Mutating a nanobody against an SRA1/Sec31 domain

The target is an SRA1/Sec31 domain-containing protein from fabids.

Target sequence: MSHQKSVITTLTRLFNETSEALGGARANPGKKREIEDNSRKIGALFAKLNSGDISRNAADKLVQLCQALDNGDFGTALQIQVLLTTSEWDECNFWLATLKRMIKTRQNVRL

Starting nanobody, numbered sequentially like the target: EVQLVESGGGLVQPGGSLRLSCAASGRTLSEGETGWYRQAPGKGRELVAGILGDDSLNGYADSVKGRFTISRDNAKNTLYLQMNSLRPEDTAVYYCAFNVRGGFALGEGARTYWGQGTLVTVSS

Predicted structure:
Amino acid sequence: MSHQKSVITTLTRLFNETSEALGGARANPGKKREIEDNSRKIGALFAKLNSGDISRNAADKLVQLCQALDNGDFGTALQIQVLLTTSEWDECNFWLATLKRMIKTRQNVRL
Amino acid sequence: EVQLVESGGGLVQPGGSLRLSCAASGRTLSEGETGWYRQAPGKGRELVAGILGDDSLNGYADSVKGRFTISRDNAKNTLYLQMNSLRPEDTAVYYCAFNVRGGFALGEGARTYWGQGTLVTVSS
């Protein structure tokens, strides 16, 4: 239960930071569509987390991915995204590309 | 204005092989997510294989792992599906799909471009 809440918190931060990198309220129409799609895909993941409709293997990898993000370790986060893609594809494909793109976008932002 | 044209379907015996092609125009396939979907008679469209942005990461449905290989030729702007060890249950219309920054969709929400489909029939 606390792990699901931690994943939601971390991915919400990733979404917000990615949205700002895309321009936020000032994003051009193409970037706004990307922000909206990111929101929809991450929202679908959150619905599955909240309902418990996610396999243990996928949930464990998401926890590890979020721990890496919290530590600023984007390389490890991307490696775990690869594991989700190769081992949990049928369950996760709806949001996997979006997750990869947001991590890469965040990785390229200098704070 | 994005156009996707599939080819390579046909009738094949179980255990046979086919190679599907999807020629794209209007956008470069490496700009987004590309994949192959299939729809068997009376069933919904399912994602069979996908390439996540670049060529370095491919995903496959469990039902086709080890038998199908997705690839993309960026110079020809063409997506391929090599299908080996074909089974009767692989019989379907196969569609290629492309989404600029929208991931893999099941036909709703994201701006997904679809080809017209190519029929694959696996029957003795």

Every structure and every effect on binding described here comes from computation, not experiment.

Q: Round 1 changes binder N58 in CDR2, which only grazes the target's T85 and T86. Can I order N58→T without worrying about losing binding?

A: No, predicted binding drops sharply, and the variant has no reliable pose. Such slight contacts don't explain so large a loss. The starting design remains the incumbent.

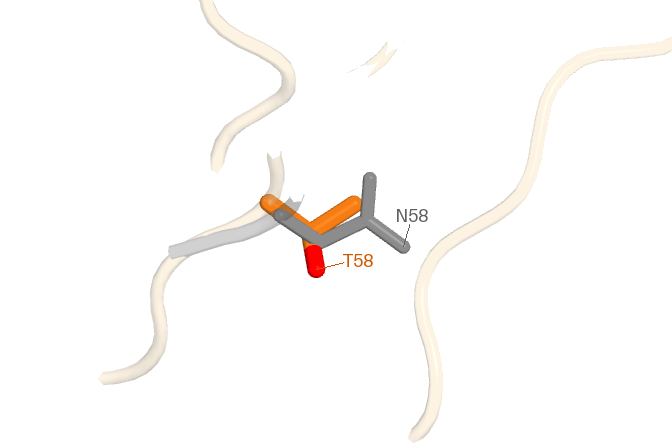
N58→T, with no target residue near enough to draw; close-ups show old side chains in gray, new ones in orange and target residues in blue. The close-ups each come from a single predicted structure, whose polar contacts are dashed; some don't hold up in repeat predictions, and the text doesn't count them.

Q: In round 2, binder L57 rests on target V82 and T85. Binder R101, in CDR3, forms a salt bridge with target E34, sits near the like-charged K31, and meets the target's own R101 through packing and a backbone hydrogen bond. Does L57→Y/R101→I weaken the interaction?

A: Yes, it is predicted to weaken it. No dependable complex emerges, and the two mutations can't be judged separately. Neither is kept.

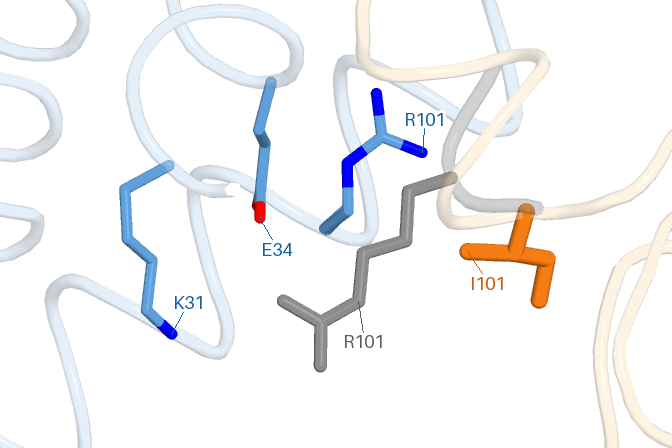
Binder R101→I beside target K31, E34 and R101.

Q: Round 3 revisits binder R101 along with L52, a CDR2 residue that lies against target T85, W89, L96, A97 and K100 and makes a backbone hydrogen bond to K100. Does L52→S/R101→K favour binding or disfavour it?

A: The prediction strongly disfavours it and leaves the pose uncertain. Lysine preserves the charge, whereas serine gives up most of leucine's nonpolar surface. That makes position 52 a plausible but unproven cause. The incumbent stays.

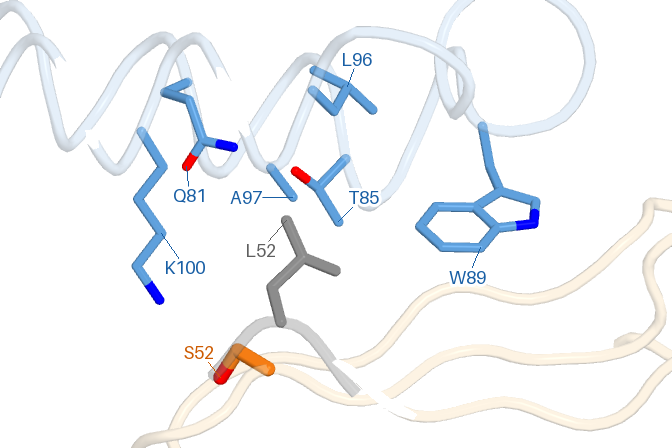
L52→S, laid onto the earlier design's pose, with target Q81, T85, W89, L96, A97 and K100.

Q: Round 4 changes only binder L52, on that same patch of target helix. Is binding enhanced by the L52→Y variant?

A: No, predicted binding is greatly diminished, and the mutation is dropped. With no trustworthy pose, there are no contacts to show why tyrosine fares poorly in this sequence.

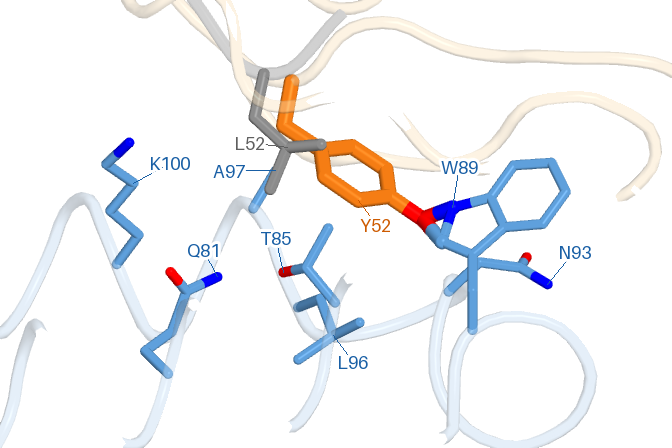
L52→Y among target Q81, T85, W89, N93, L96, A97 and K100.

Q: In round 5, binder G50 just brushes target W89, while binder F104 sits against W89 and A97. What would you expect G50→M/F104→L to do to binding, if anything?

A: Probably weaken it a great deal, and the model can't place the binder with confidence. Methionine may crowd the tryptophan, or leucine may cover it less well than an aromatic ring. The pair is discarded.

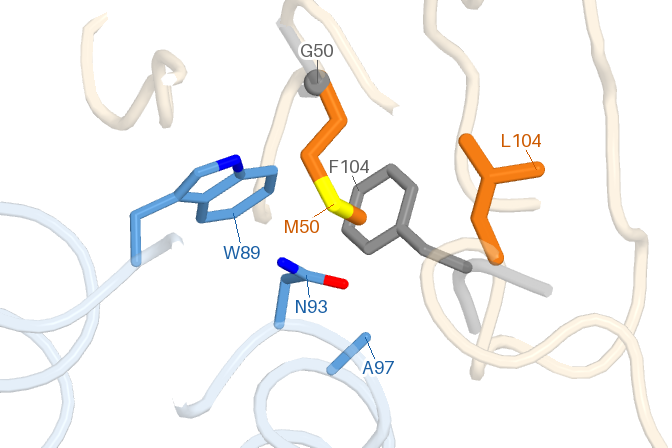
G50→M/F104→L, laid onto the earlier design's pose, near target W89, N93 and A97.

Q: In round 6, binder E33 in CDR1 touches target A97 and forms a salt bridge with target R101. Binder A105 in CDR3 has no lasting contact. Can I order E33→D/A105→D without risking binding?

A: Yes, binding is predicted to improve, and this becomes the incumbent. Binder D33 keeps the salt bridge but leaves A97. Binder D105 pairs with target R40 and K41 and nestles against K41 and F94, though it also nears the like-charged D37. Supplying an acid to two basic residues is the likely gain, but neither mutation is tested alone.

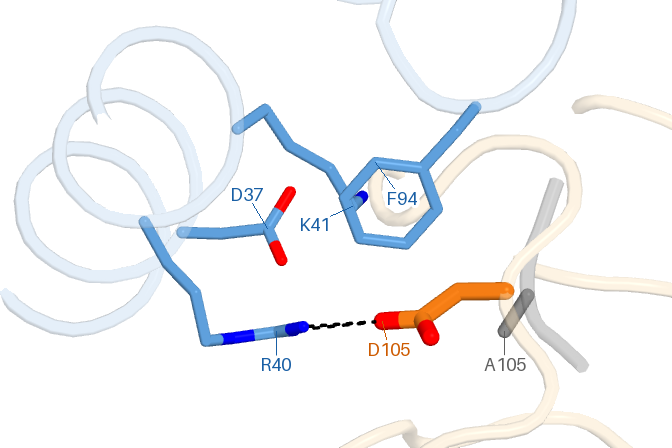
A105→D with target D37, R40, K41 and F94.

Q: In round 7, binder L52 still contacts target W89, L96, A97 and K100, and binder G103 lightly touches K41 and A97. Does L52→F/G103→D weaken the interaction?

A: Yes, severely in the prediction, which finds no convincing pose. Losing glycine could strain CDR3, but the ring at 52 could also be responsible. The incumbent holds.

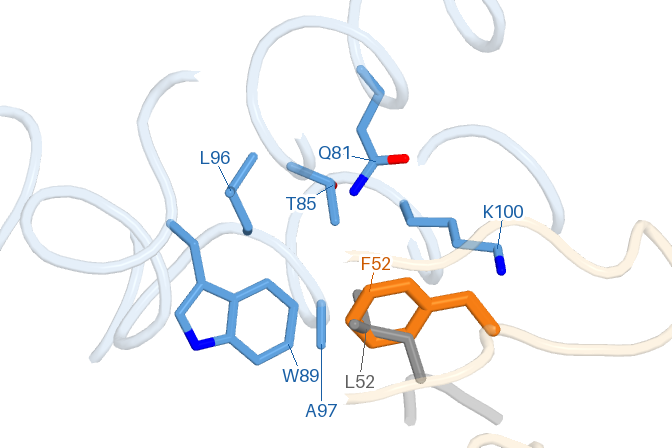
L52→F with target Q81, T85, W89, L96, A97 and K100.

Q: Round 8 returns to binder G50, at the edge of target W89, and binder L57, on V82 and T85. Does G50→Y/L57→D favour binding or disfavour it?

A: It is predicted to disfavour it heavily, with no settled pose, so it is dropped. Tyrosine may lack room at 50, and aspartate puts a charge against a nonpolar valine. Either could be enough.

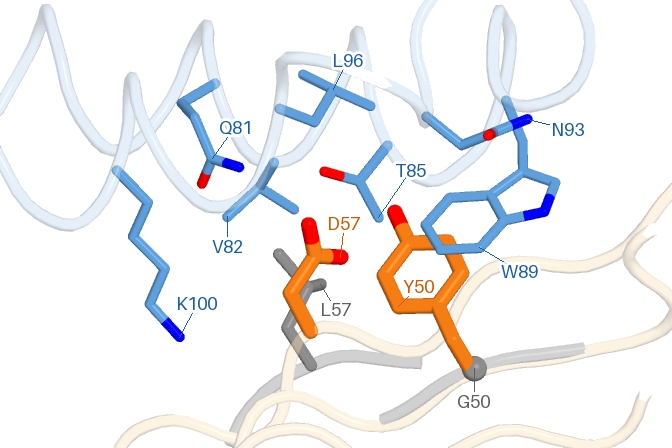
G50→Y/L57→D, laid onto the earlier design's pose, with target residues including V82, T85 and W89.

Q: Round 9 changes binder L52, on its patch around target A97 and K100, and binder R111, which leans on the like-charged target R33. Is binding enhanced by L52→H/R111→E?

A: No, computed binding is much diminished, and the incumbent stays. Binder E111 does form a salt bridge with R33, and binder D54 pairs with target K100 and K104. But H52 only skims A97 and K100, while binder D33 loses its salt bridge and G102 its backbone hydrogen bond to target K41. The new charge pairs apparently can't make up for the losses, including the packing at 52.

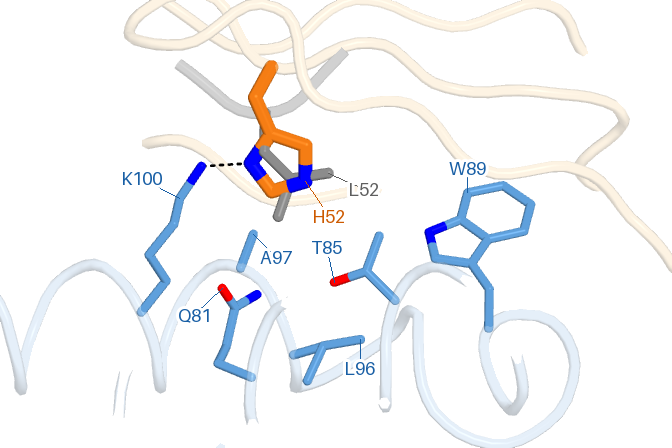
L52→H with target Q81, T85, W89, L96, A97 and K100.

Q: Round 10 takes binder L52, again on target W89, L96, A97 and K100, together with binder R101, which pairs with target E34 and makes a backbone hydrogen bond to target R101. What would you expect from L52→Y/R101→L?

A: Probably stronger binding, and the prediction makes this the new incumbent. Binder Y52 hydrogen-bonds to target Q81 and lies against T85, A97 and K100. Binder L101 rests on target E34 and D37 and keeps the backbone bond. Binder D54 pairs with target K100 and K104, although D33 loses its salt bridge and G102 its hydrogen bond.

Tyrosine offers a broad ring and a polar tip, which seem to suit this patch. Yet the same mutation fares badly in round 4, so its value appears to depend on L101, the round 6 mutations, or both.

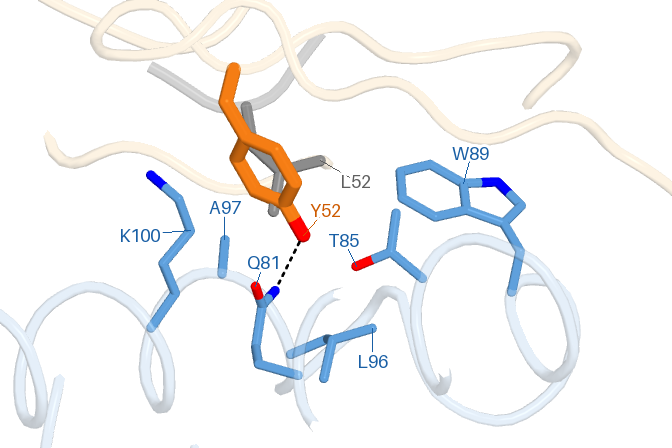
L52→Y with target Q81, T85, W89, L96, A97 and K100.

Q: In round 11, binder S56 has no consistent target contact and N58 grazes target T85. Can I order S56→E/N58→T without losing binding?

A: Yes, predicted binding improves, and both are carried forward. Binder E56 makes no steady contact, and T58 only brushes T85 and T86. Farther off, binder D105 pairs with target K41 but also nears D37. The local contacts don't explain the gain, and the contrast with round 1 suggests that T58 depends on the surrounding sequence.

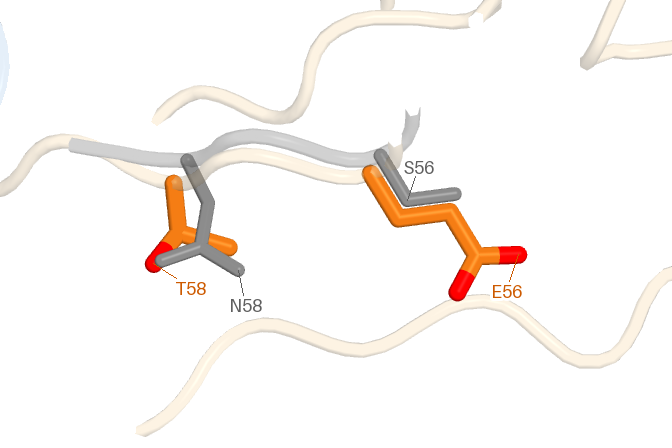
S56→E/N58→T, with no target residue near enough to draw.

Q: In round 12, binder T58 lightly touches target T85 and T86, and binder G59 does the same to T85 and W89. Does T58→S/G59→V weaken the interaction?

A: Yes, the predicted loss is large, and the incumbent stands. Binder V59 presses on T85 and W89, while S58 has no steady contact. Binder D105 gains target F94, but Y52 loses its bond to Q81, framework L47 leaves N93, and L101 leaves E34. Valine may be wedging the surfaces apart, though serine's share is unknown.

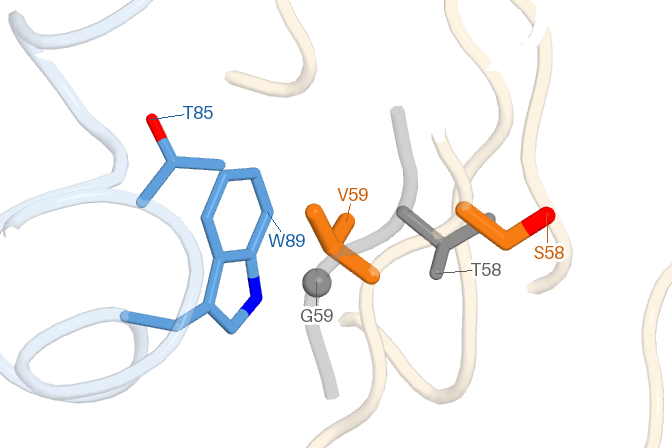
T58→S/G59→V beside target T85 and W89.

Q: Round 13 changes binder L57, which sits on target V82 and T85. Does L57→I favour binding or disfavour it?

A: The prediction favours it, making this the incumbent. Binder I57 touches the same two residues, and D105 gains packing against target F94. Isoleucine stays nonpolar but branches closer to the backbone, which may fit the helix surface better or steady CDR2.

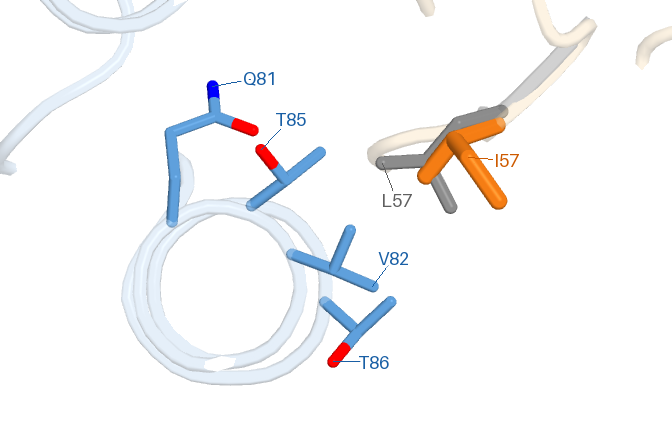
L57→I with target Q81, V82, T85 and T86.

Q: Round 14 turns to binder L106 in CDR3, which has no lasting target contact. Is binding enhanced by L106→G?

A: No, predicted binding is essentially unaltered. Glycine makes no steady contact either, so this side chain seems to contribute little to the interface. The incumbent keeps leucine.

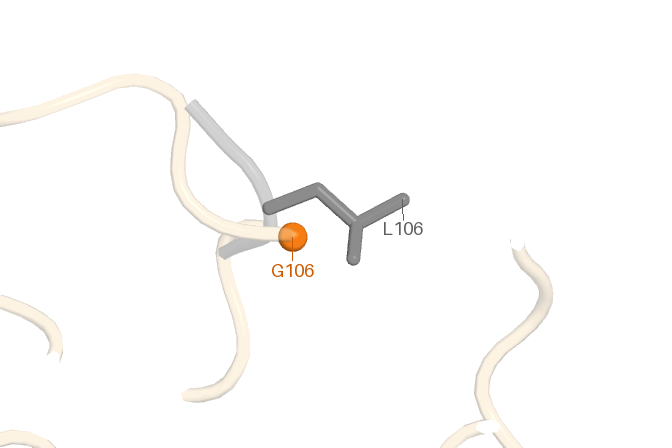
L106→G, with no target residue near enough to draw.

Q: In round 15, binder G32 in CDR1 has no regular contact with the target. What would you expect G32→D to do to binding?

A: Probably nothing, according to the model. The aspartate finds no steady partner, which may be why its charge makes little difference. It is not kept.

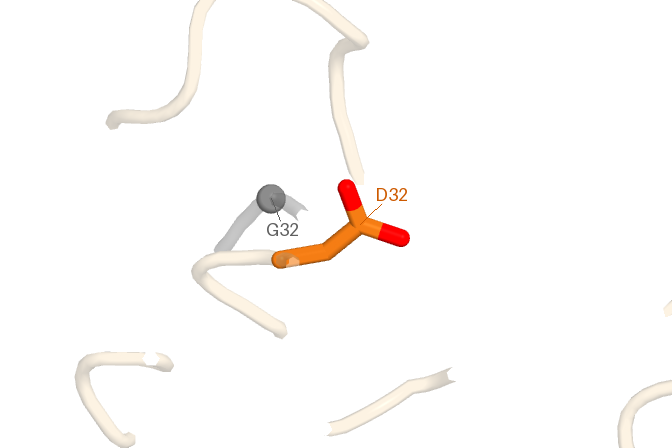
G32→D, with no target residue near enough to draw.

Q: Round 16 changes binder T58, on the fringe of target T85 and T86. Can I order T58→I without worrying about binding?

A: No, predicted binding drops, so threonine stays. Binder I58 only grazes T85, while Y52 trades its hydrogen bonds to target Q81 and T85 for one to W89. The larger, nonpolar side chain may shift CDR2 enough to misalign the tyrosine.

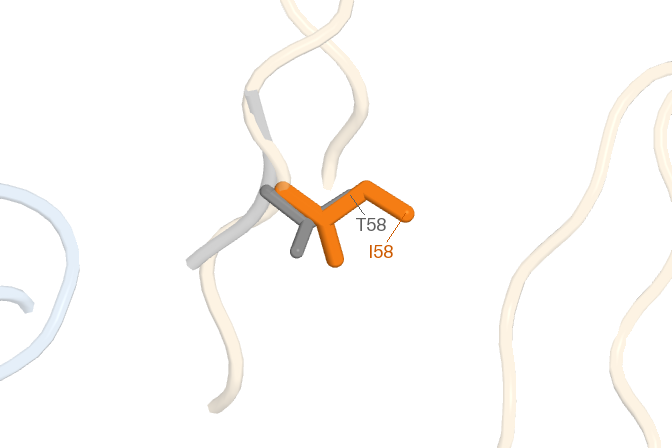
T58→I, with no target residue near enough to draw.

Q: In round 17, neither binder G32 nor A110 stays in contact with the target. Does G32→D/A110→G weaken the interaction?

A: No, the modelled interaction is essentially unaffected, and the incumbent is retained. Neither new residue makes a steady contact. Binder D105 loses its salt bridge to target R40, which suggests that this one pairing is dispensable.

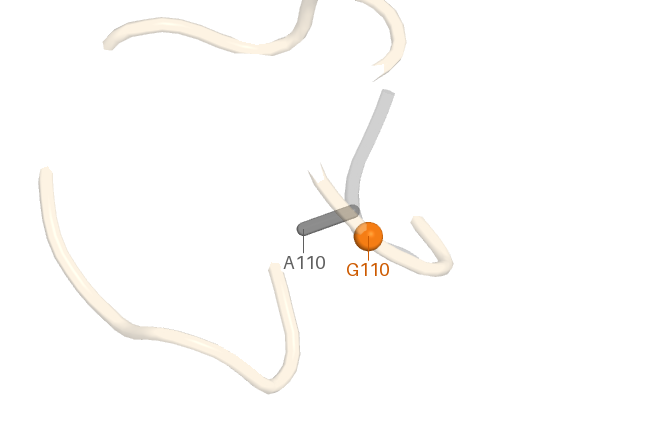
A110→G, with no target residue near enough to draw.

Q: In round 18, binder D54 forms salt bridges with target K100 and K104, while binder D105 pairs with R40 and lies against K41 and F94. Does D54→Q/D105→G favour binding or disfavour it?

A: It is predicted to disfavour it strongly, leaving no reliable pose, and it is rejected. Removing both acids probably leaves two basic patches without their partners, though the loss can't be divided between them.

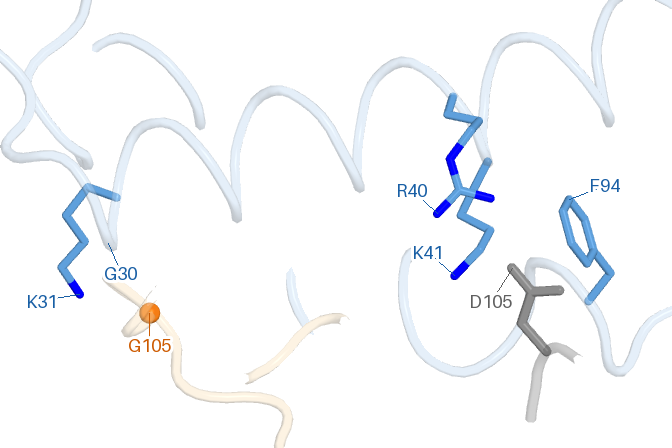
D105→G, laid onto the earlier design's pose, with target residues including R40, K41 and F94.

The best design overall is the round 13 incumbent, carrying E33→D/L52→Y/S56→E/L57→I/N58→T/R101→L/A105→D. It has a confidently modelled interface and is predicted to bind far better than the start.

Final sequence: EVQLVESGGGLVQPGGSLRLSCAASGRTLSEGDTGWYRQAPGKGRELVAGIYGDDEITGYADSVKGRFTISRDNAKNTLYLQMNSLRPEDTAVYYCAFNVLGGFDLGEGARTYWGQGTLVTVSS

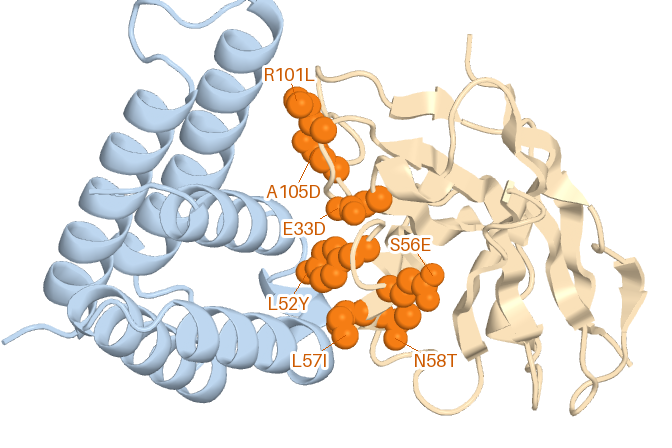
The final complex, with the target in pale blue, the binder in pale orange and side chains that differ from the start as orange spheres.

So what does this target want? The predictions favour nonpolar cover for its helical face, with acids for the basic residues nearby. Binder I57 supplies a branched aliphatic side chain for target V82 and T85, while binder L47 and F104 cover W89. Binder Y52 lies on target T85, A97 and K100 and hydrogen-bonds to Q81 and T85. It is favoured only in a design that also has L101, which contacts target E34 and makes a backbone bond to target R101.

Among the acids, binder D54 pairs with target K100 and K104, D55 with K100, and D105 with R40 while also touching K41 and F94. In the framework, binder D62 and K65 add backbone-mediated hydrogen bonds to target D90 and T86. Binder positions 32, 106 and 110 tolerate the changes tried.

The predictions argue against isoleucine at binder position 58 and against removing the acids at 54 and 105 together. On evidence from paired mutations only, they also discourage replacing the glycines at 50, 59 and 103, putting serine, histidine or phenylalanine at 52, or putting tyrosine or aspartate at 57. Those verdicts may depend on context, since both Y52 and T58 fare badly alone in the starting sequence yet belong to the best predicted design.